# Minibinder substitutions against a bacterial EVE domain-containing protein

The target was an EVE domain-containing protein from Bacteria.

Target sequence: MMNYWLVKSEPSEYGWEDLVAKQEDIWDGIRNIQARNYLKEMRLGDQVLFYHSGKNKEIVGVAEVSSEAFPDAKDTENQGWVAVSLKASKALSKPVSLEIIKADDRLGSLPLLRQSRLSVMPVEKNVFDLIIKMGS

Starting binder sequence: SEVERLKKEVERVIAQVRSPRAARFGAHVLEQIMNLYKKGLLSTEAEERFLRRLLELVDRARRTGEPVFDELAALAFAILDAAERRKRQ

Predicted structure:
């Protein structure tokens, strides 16, 4: 069974282009309990929408989960924080803006619309498919 | 010290690893070891043992081209377990 996710990142700190340049990278530094629990649910091959926060709020690409969760090396207090590996899979031909997402009632289940501080979240398959179609 | 020698050797071997995945995750585990030791959550003996195991894995990645990802992940969890036990003492 395939699951679908969205991750947020501020592109001035780490953007889609950085992941593409490395092809695969460790997704660490997550310090929200809900987001950490979502990382623990990720499985190899799960599909991940890459969302740029900041000025240009938009989904720009699709990553693939390439590891199950493992200890975050920067967890210096040993508090159970985790990371995963993500591979760059495909850039969207057209970024899908937050404005477009807000305007489409079919996308209303996205936690992105209600939880501004959540940086890792589940995406329903039909919502994922619609976003991919919009970004083509 | 032996710890310093092992850290340098791990860094040297990681620089020669052809698999970007093995290099990246090897560096991640090295950082984990160093951070937990600095916080007093690993003994010097444990740090040396984990560095030797890490060196074995990254050297194998260097020699074979394999990512050795599952073994590095298992090591990361073993390090976490050791740190948790020391935290309880």
């Amino acid at each position: 069974m395939m699951n679908y996710w969205l991750v947020k990142s501020e592109p001035s700190e780490y953007g889609w282009e950085d992941l593409v340049a490395k092809q695969e990278d460790i997704w660490d530094g997550i310090r929200n309990i809900q987001a950490r629990n979502y990382l623990k649910e990720m499985r190899l091959g799960d599909q991940v929408l890459f969302y740029h926060s900041g000025k240009n709020k938009e989904i720009v690409g699709v990553a693939e989960v390439s590891s199950e969760a493992f200890p975050d090396a920067k967890d210096t207090e040993n508090q159970g924080w985790v990371a995963v590996s993500l591979k760059a899979s495909k850039a969207l031909s057209k970024p899908v803006s937050l404005e477009i997402i807000k305007a489409d009632d079919r996308l209303g289940s996205l936690p992105l619309l209600r939880q501004s501080r959540l940086s890792v979240m589940p995406v329903e398959k039909n919502v994922f498919d619609l976003i991919i179609k919009m970004g083509s | 010290s032996e710890v310093e020698r092992l850290k340098k050797e791990v860094e040297r071997v990681i620089a020669q690893v052809r698999s970007p995945r093995a290099a990246r995750f090897g560096a991640h585990v090295l950082e984990q070891i160093m951070n937990l030791y600095k916080k007093g959550l690993l003994s010097t003996e444990a740090e040396e043992r984990f560095l030797r195991r890490l060196l074995e894995l990254v050297d194998r990645a260097r020699r074979t081209g394999e990512p050795v990802f599952d073994e590095l992940a298992a090591l990361a969890f073993a390090i976490l377990d050791a740190a948790e036990r020391r935290k309880r003492q």

Nothing here was measured: the structures and the effects on binding are all computed predictions.

## Round 1: p.Asn35Glu

For the p.Asn35Glu variant, predicted affinity fell relative to the starting binder, which remained the current lead. In binder helix 2, Asn35 hydrogen-bonded to the backbone of target Ala73 and rested against Thr76, whereas glutamate only grazed both. A carboxylate cannot donate a hydrogen bond as an amide can, which probably explained the loss.

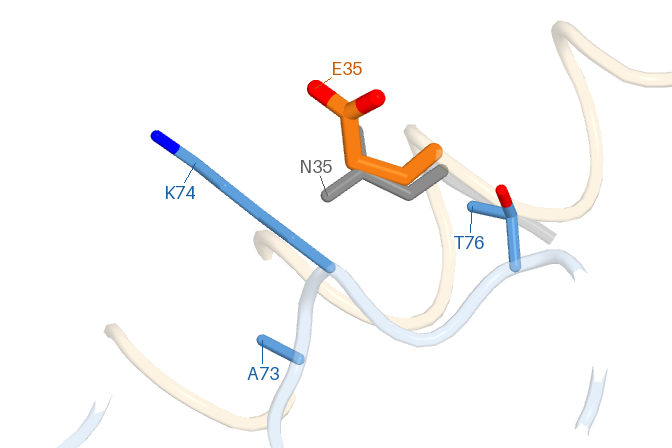
Close-up of p.Asn35Glu, with the old side chain in gray, the new one in orange and target Ala73, Lys74 and Thr76 in blue. Here and below, any dashes link polar atoms that lie close in one sampled model; the text follows the consensus of the predictions, so the two can differ.

## Round 2: p.His28Phe

The p.His28Phe variant was predicted to be a much weaker binder than the current lead. His28, in binder helix 2, nestled among target Ile26, Phe70, Asp72 and Ala73 and hydrogen-bonded to the backbone of Pro71 and Ala73. The variant could not be placed reliably on the target, perhaps because phenylalanine lacks the ring nitrogens needed for those bonds.

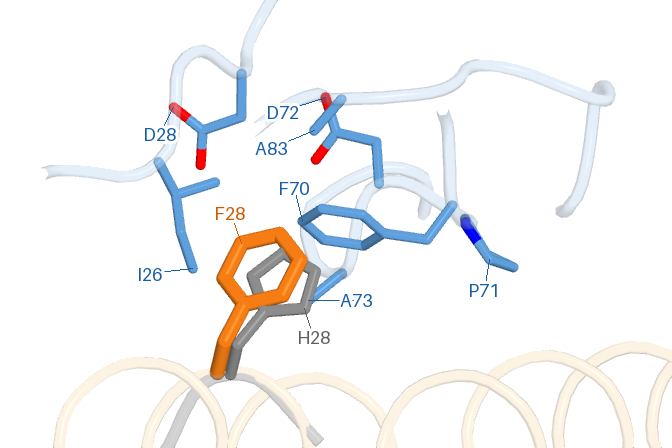
The p.His28Phe site, with target residues including Ile26, Phe70, Pro71 and Ala73.

## Round 3: p.Arg21Val

Against the current lead, p.Arg21Val was predicted to give a far poorer binder. Arg21, in binder helix 2, formed a salt bridge with target Glu24 and a hydrogen bond to the backbone of Ser66. Valine, short and nonpolar, lay against Glu24 but supplied neither interaction.

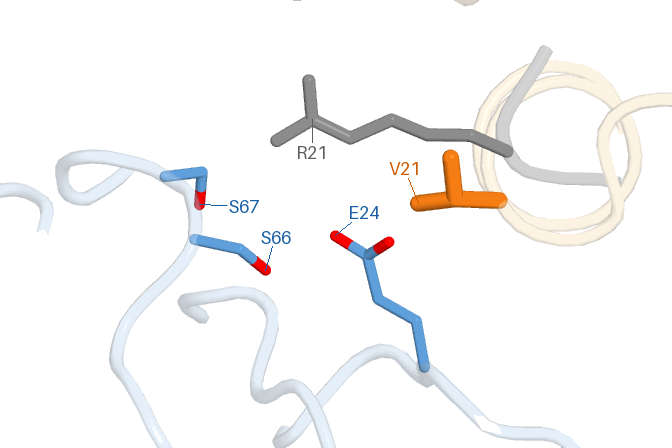
The p.Arg21Val site beside target Glu24, Ser66 and Ser67.

## Round 4: p.Arg21Thr

What p.Arg21Thr did, basically, was sharply reduce predicted binding. Threonine hydrogen-bonded to target Glu24, but the salt bridge and the bond to Ser66 were again missing. Together with valine, this suggested that the position needed arginine's charge or reach, and that polarity alone was insufficient.

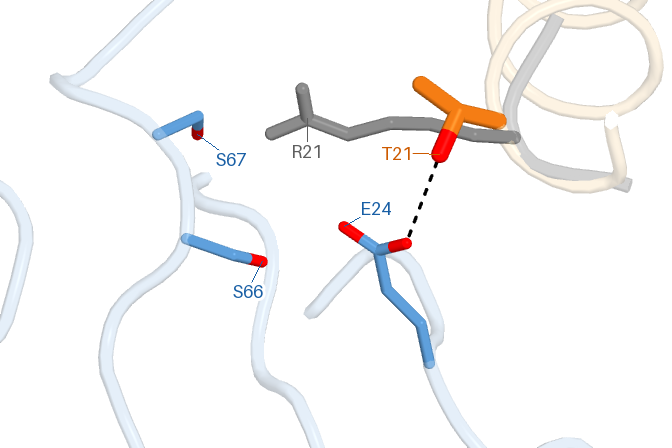
The p.Arg21Thr site beside target Glu24, Ser66 and Ser67.

## Round 5: p.Glu31Leu

Under p.Glu31Leu, modelled affinity went down. Glu31, in binder helix 2, sat against target Ala73 and Lys74 and paired with the lysine's positive charge. Leucine kept only the Ala73 contact, so added hydrophobicity apparently could not replace the salt bridge.

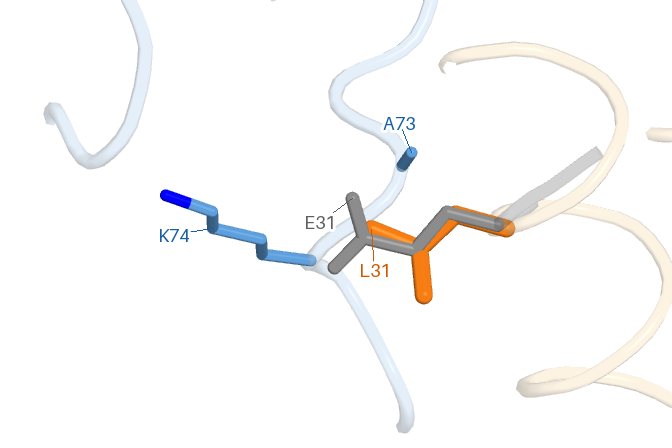
Close-up of p.Glu31Leu with target Ala73 and Lys74.

## Round 6: p.Leu41Pro

With p.Leu41Pro, the complex was expected to form far less readily. Leu41, in a binder loop, merely brushed target Thr76 and Asn78, yet the variant had no dependable binding pose. Such faint contacts did not explain the drop; proline may have distorted the loop by restricting its backbone.

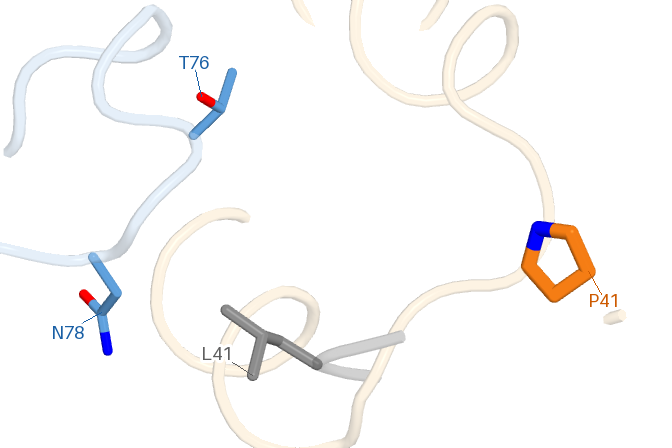
The p.Leu41Pro variant laid onto the earlier design's pose, near target Thr76 and Asn78.

## Round 7: p.Gln32Tyr

For the p.Gln32Tyr variant, predicted affinity rose greatly, and it became the current lead. Gln32, in binder helix 2, contacted target Ala73, while tyrosine covered Pro71 as well. Aromatic rings often fit well against proline, which plausibly drove the gain. It came despite the loss of a hydrogen bond between binder Glu84 and target Asn78.

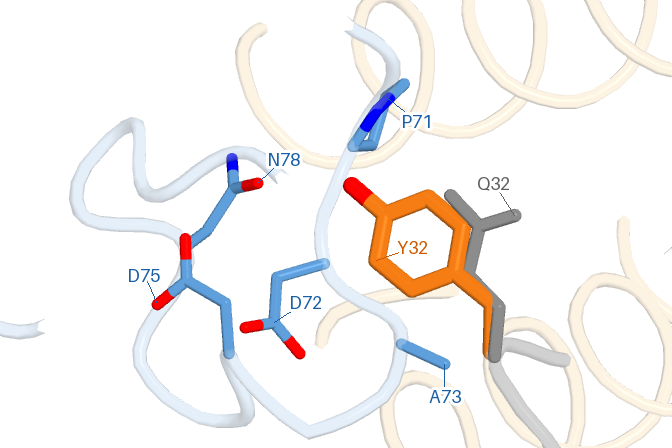
The p.Gln32Tyr site, with target residues including Pro71, Ala73 and Asn78.

## Round 8: p.Glu84Ile

The p.Glu84Ile variant was about the same as the current lead in predicted binding and was not kept. Glu84, in binder helix 4, now only skimmed target Asn78, as did isoleucine. Elsewhere, binder Lys39 lost its salt bridge to target Glu77 at no evident cost.

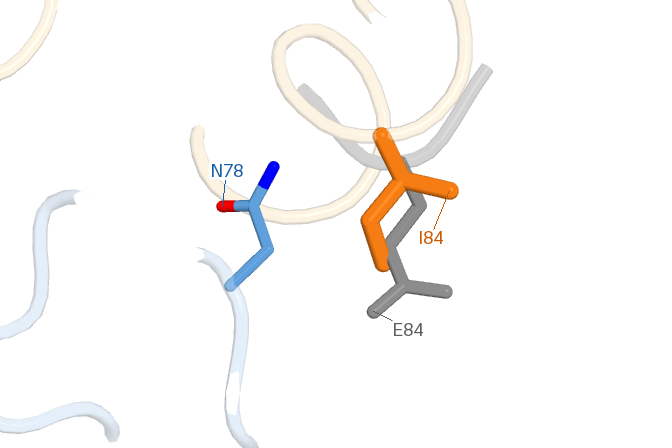
Close-up of p.Glu84Ile with target Asn78.

## Round 9: p.Phe25Met

Against the current lead, p.Phe25Met was predicted to give a better binder, and it was carried forward alongside Tyr32. At this position in binder helix 2, both side chains leaned on target Phe70, so the contacts alone did not explain the gain. Flexible methionine may have fitted against that ring more comfortably than rigid phenylalanine.

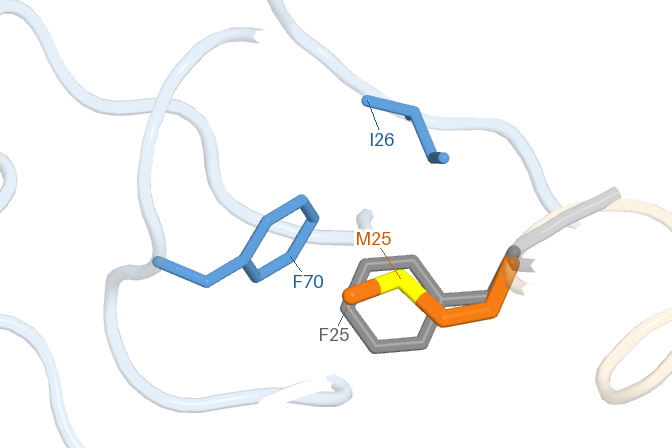
The p.Phe25Met site beside target Ile26 and Phe70.

## Round 10: p.Glu47Ala

What p.Glu47Ala did was leave predicted binding about where it was, so the current lead stood. Neither side chain at this position in binder helix 3 made lasting contact with the target, which was probably why removing the charge mattered little.

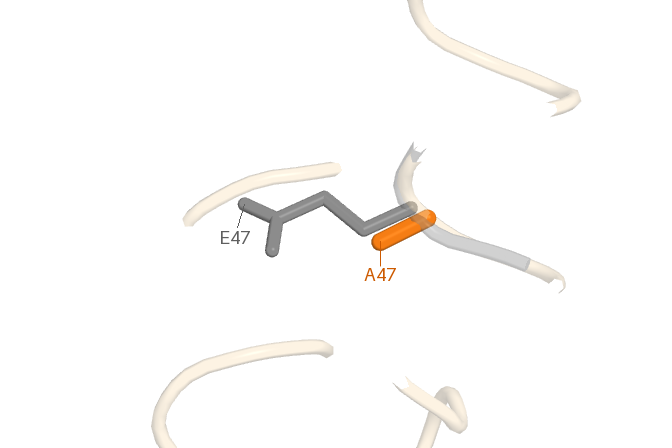
Close-up of p.Glu47Ala, with no target residue near enough to draw.

## Round 11: p.His28Ile

Under p.His28Ile, computed affinity went down steeply. As with phenylalanine, no trustworthy pose emerged. Isoleucine's side chain cannot reproduce histidine's hydrogen bonds to the target backbone at Pro71 and Ala73. With both aromatic and aliphatic replacements faring badly, those bonds looked important, although histidine's shape may also have counted.

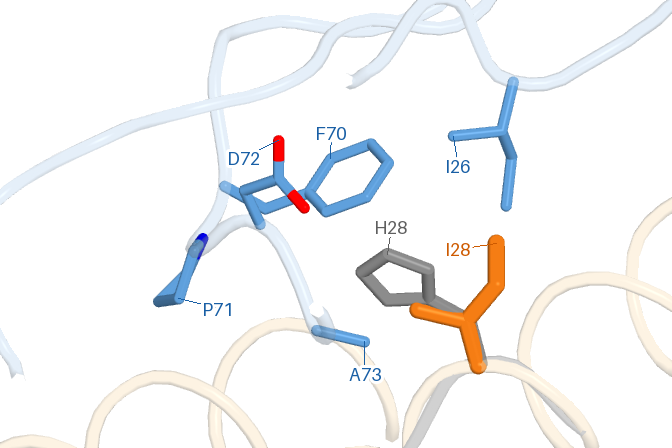
The p.His28Ile variant laid onto the earlier design's pose, with target Ile26 and Phe70 through Ala73.

## Round 12: p.Glu84Lys

With p.Glu84Lys, the complex was expected to form about as readily, and the current lead was retained. Lysine hardly reached target Asn78, like glutamate before it, and a contact between binder Leu36 and target Thr76 disappeared. Tolerance of negative, nonpolar and positive side chains suggested that position 84 contributed little once Tyr32 was present.

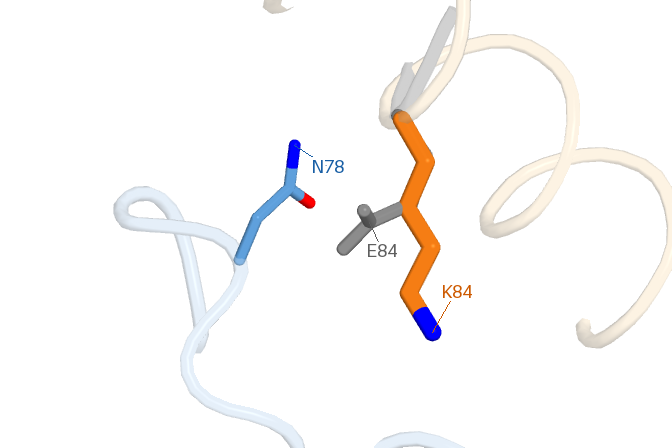
Close-up of p.Glu84Lys with target Asn78.

## Round 13: p.Lys39Met

For the p.Lys39Met variant, predicted affinity stayed roughly level, and the substitution was not adopted. Methionine preserved lysine's contact from binder helix 2 to target Thr76 but gave up the salt bridge to Glu77. As in round 8, that charge pair seemed dispensable.

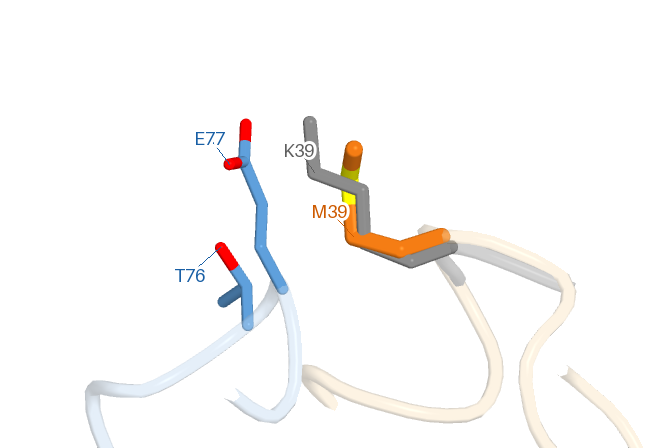
The p.Lys39Met site beside target Thr76 and Glu77.

## Round 14: p.Phe77Trp

The p.Phe77Trp variant was essentially no different in modelled binding from the current lead, which stayed in place. In binder helix 4, tryptophan kept phenylalanine's contacts with target Phe70 and Pro71 and added a hydrogen bond to the backbone of Ala69. The cost of stripping water from the bonding groups may have cancelled any benefit.

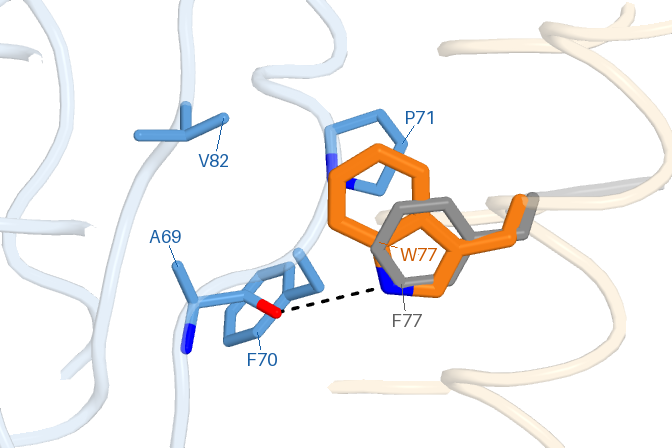
Close-up of p.Phe77Trp with target Ala69, Phe70, Pro71 and Val82.

## Round 15: p.Asn35Tyr

Against the current lead, p.Asn35Tyr was predicted to give a much poorer binder. Tyrosine lay against target Lys74 and Thr76 but, like glutamate, lacked asparagine's bond to the Ala73 backbone. Its hydroxyl can donate a hydrogen bond, but presumably sat too far out to stand in for the short amide.

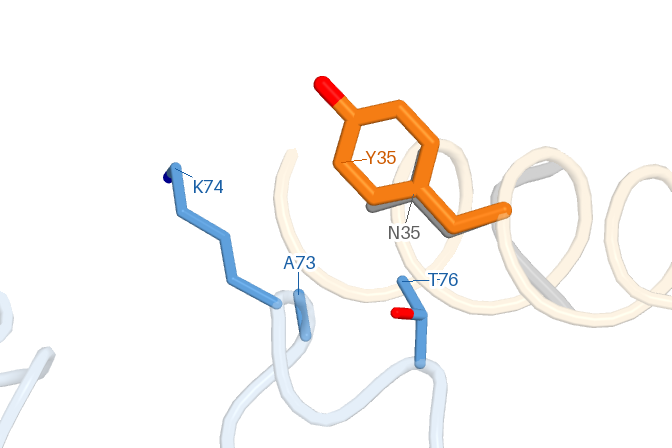
The p.Asn35Tyr site beside target Ala73, Lys74 and Thr76.

## Round 16: p.Tyr32Phe

What p.Tyr32Phe did, basically, was leave expected binding as it was, so tyrosine stayed. Phenylalanine still covered target Pro71 and Ala73, although binder Leu36 lost contact with target Thr76. This pointed to the ring, rather than the hydroxyl, as the source of the gain in round 7.

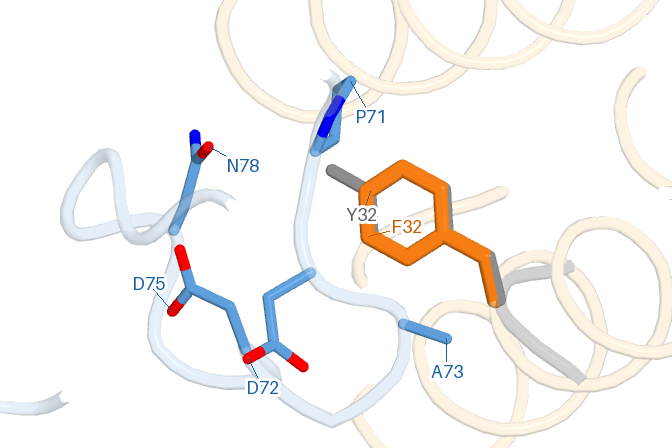
The p.Tyr32Phe site, with target residues including Pro71 and Ala73.

## The best design and what the predictions favored

The best design overall carried p.Phe25Met/p.Gln32Tyr and was predicted to bind far better than the starting binder.

Final sequence: SEVERLKKEVERVIAQVRSPRAARMGAHVLEYIMNLYKKGLLSTEAEERFLRRLLELVDRARRTGEPVFDELAALAFAILDAAERRKRQ

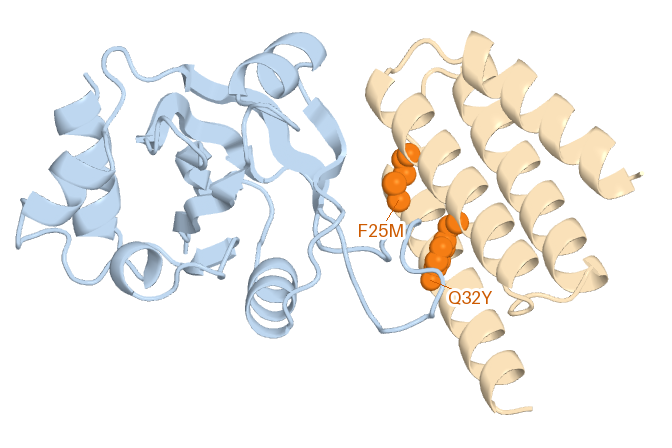
The whole final complex, with the target pale blue, the binder pale orange and the side chains that differ from the start as orange spheres.

The predictions favored a binder that laid helix 2 along the target loop from Phe70 to Thr76, combining backbone hydrogen bonds with nonpolar packing. On the binder, that meant His28 and Asn35 for the backbone bonds, an aromatic ring at position 32, and methionine over phenylalanine at 25. They also favored binder Arg21 opposite target Glu24, and binder Glu31 opposite target Lys74.

Binder position 77 accepted either phenylalanine or tryptophan, and positions 39, 47 and 84 tolerated the substitutions tried. Binder Arg24, Leu36, Phe69, Ala76, Leu80 and Lys87 also met the target, but their preferences went untested.

The changes to avoid, by these predictions, were hydrophobic replacements for binder His28 or Glu31, short uncharged residues at 21, an acidic or bulky residue at 35, and proline in the loop at 41.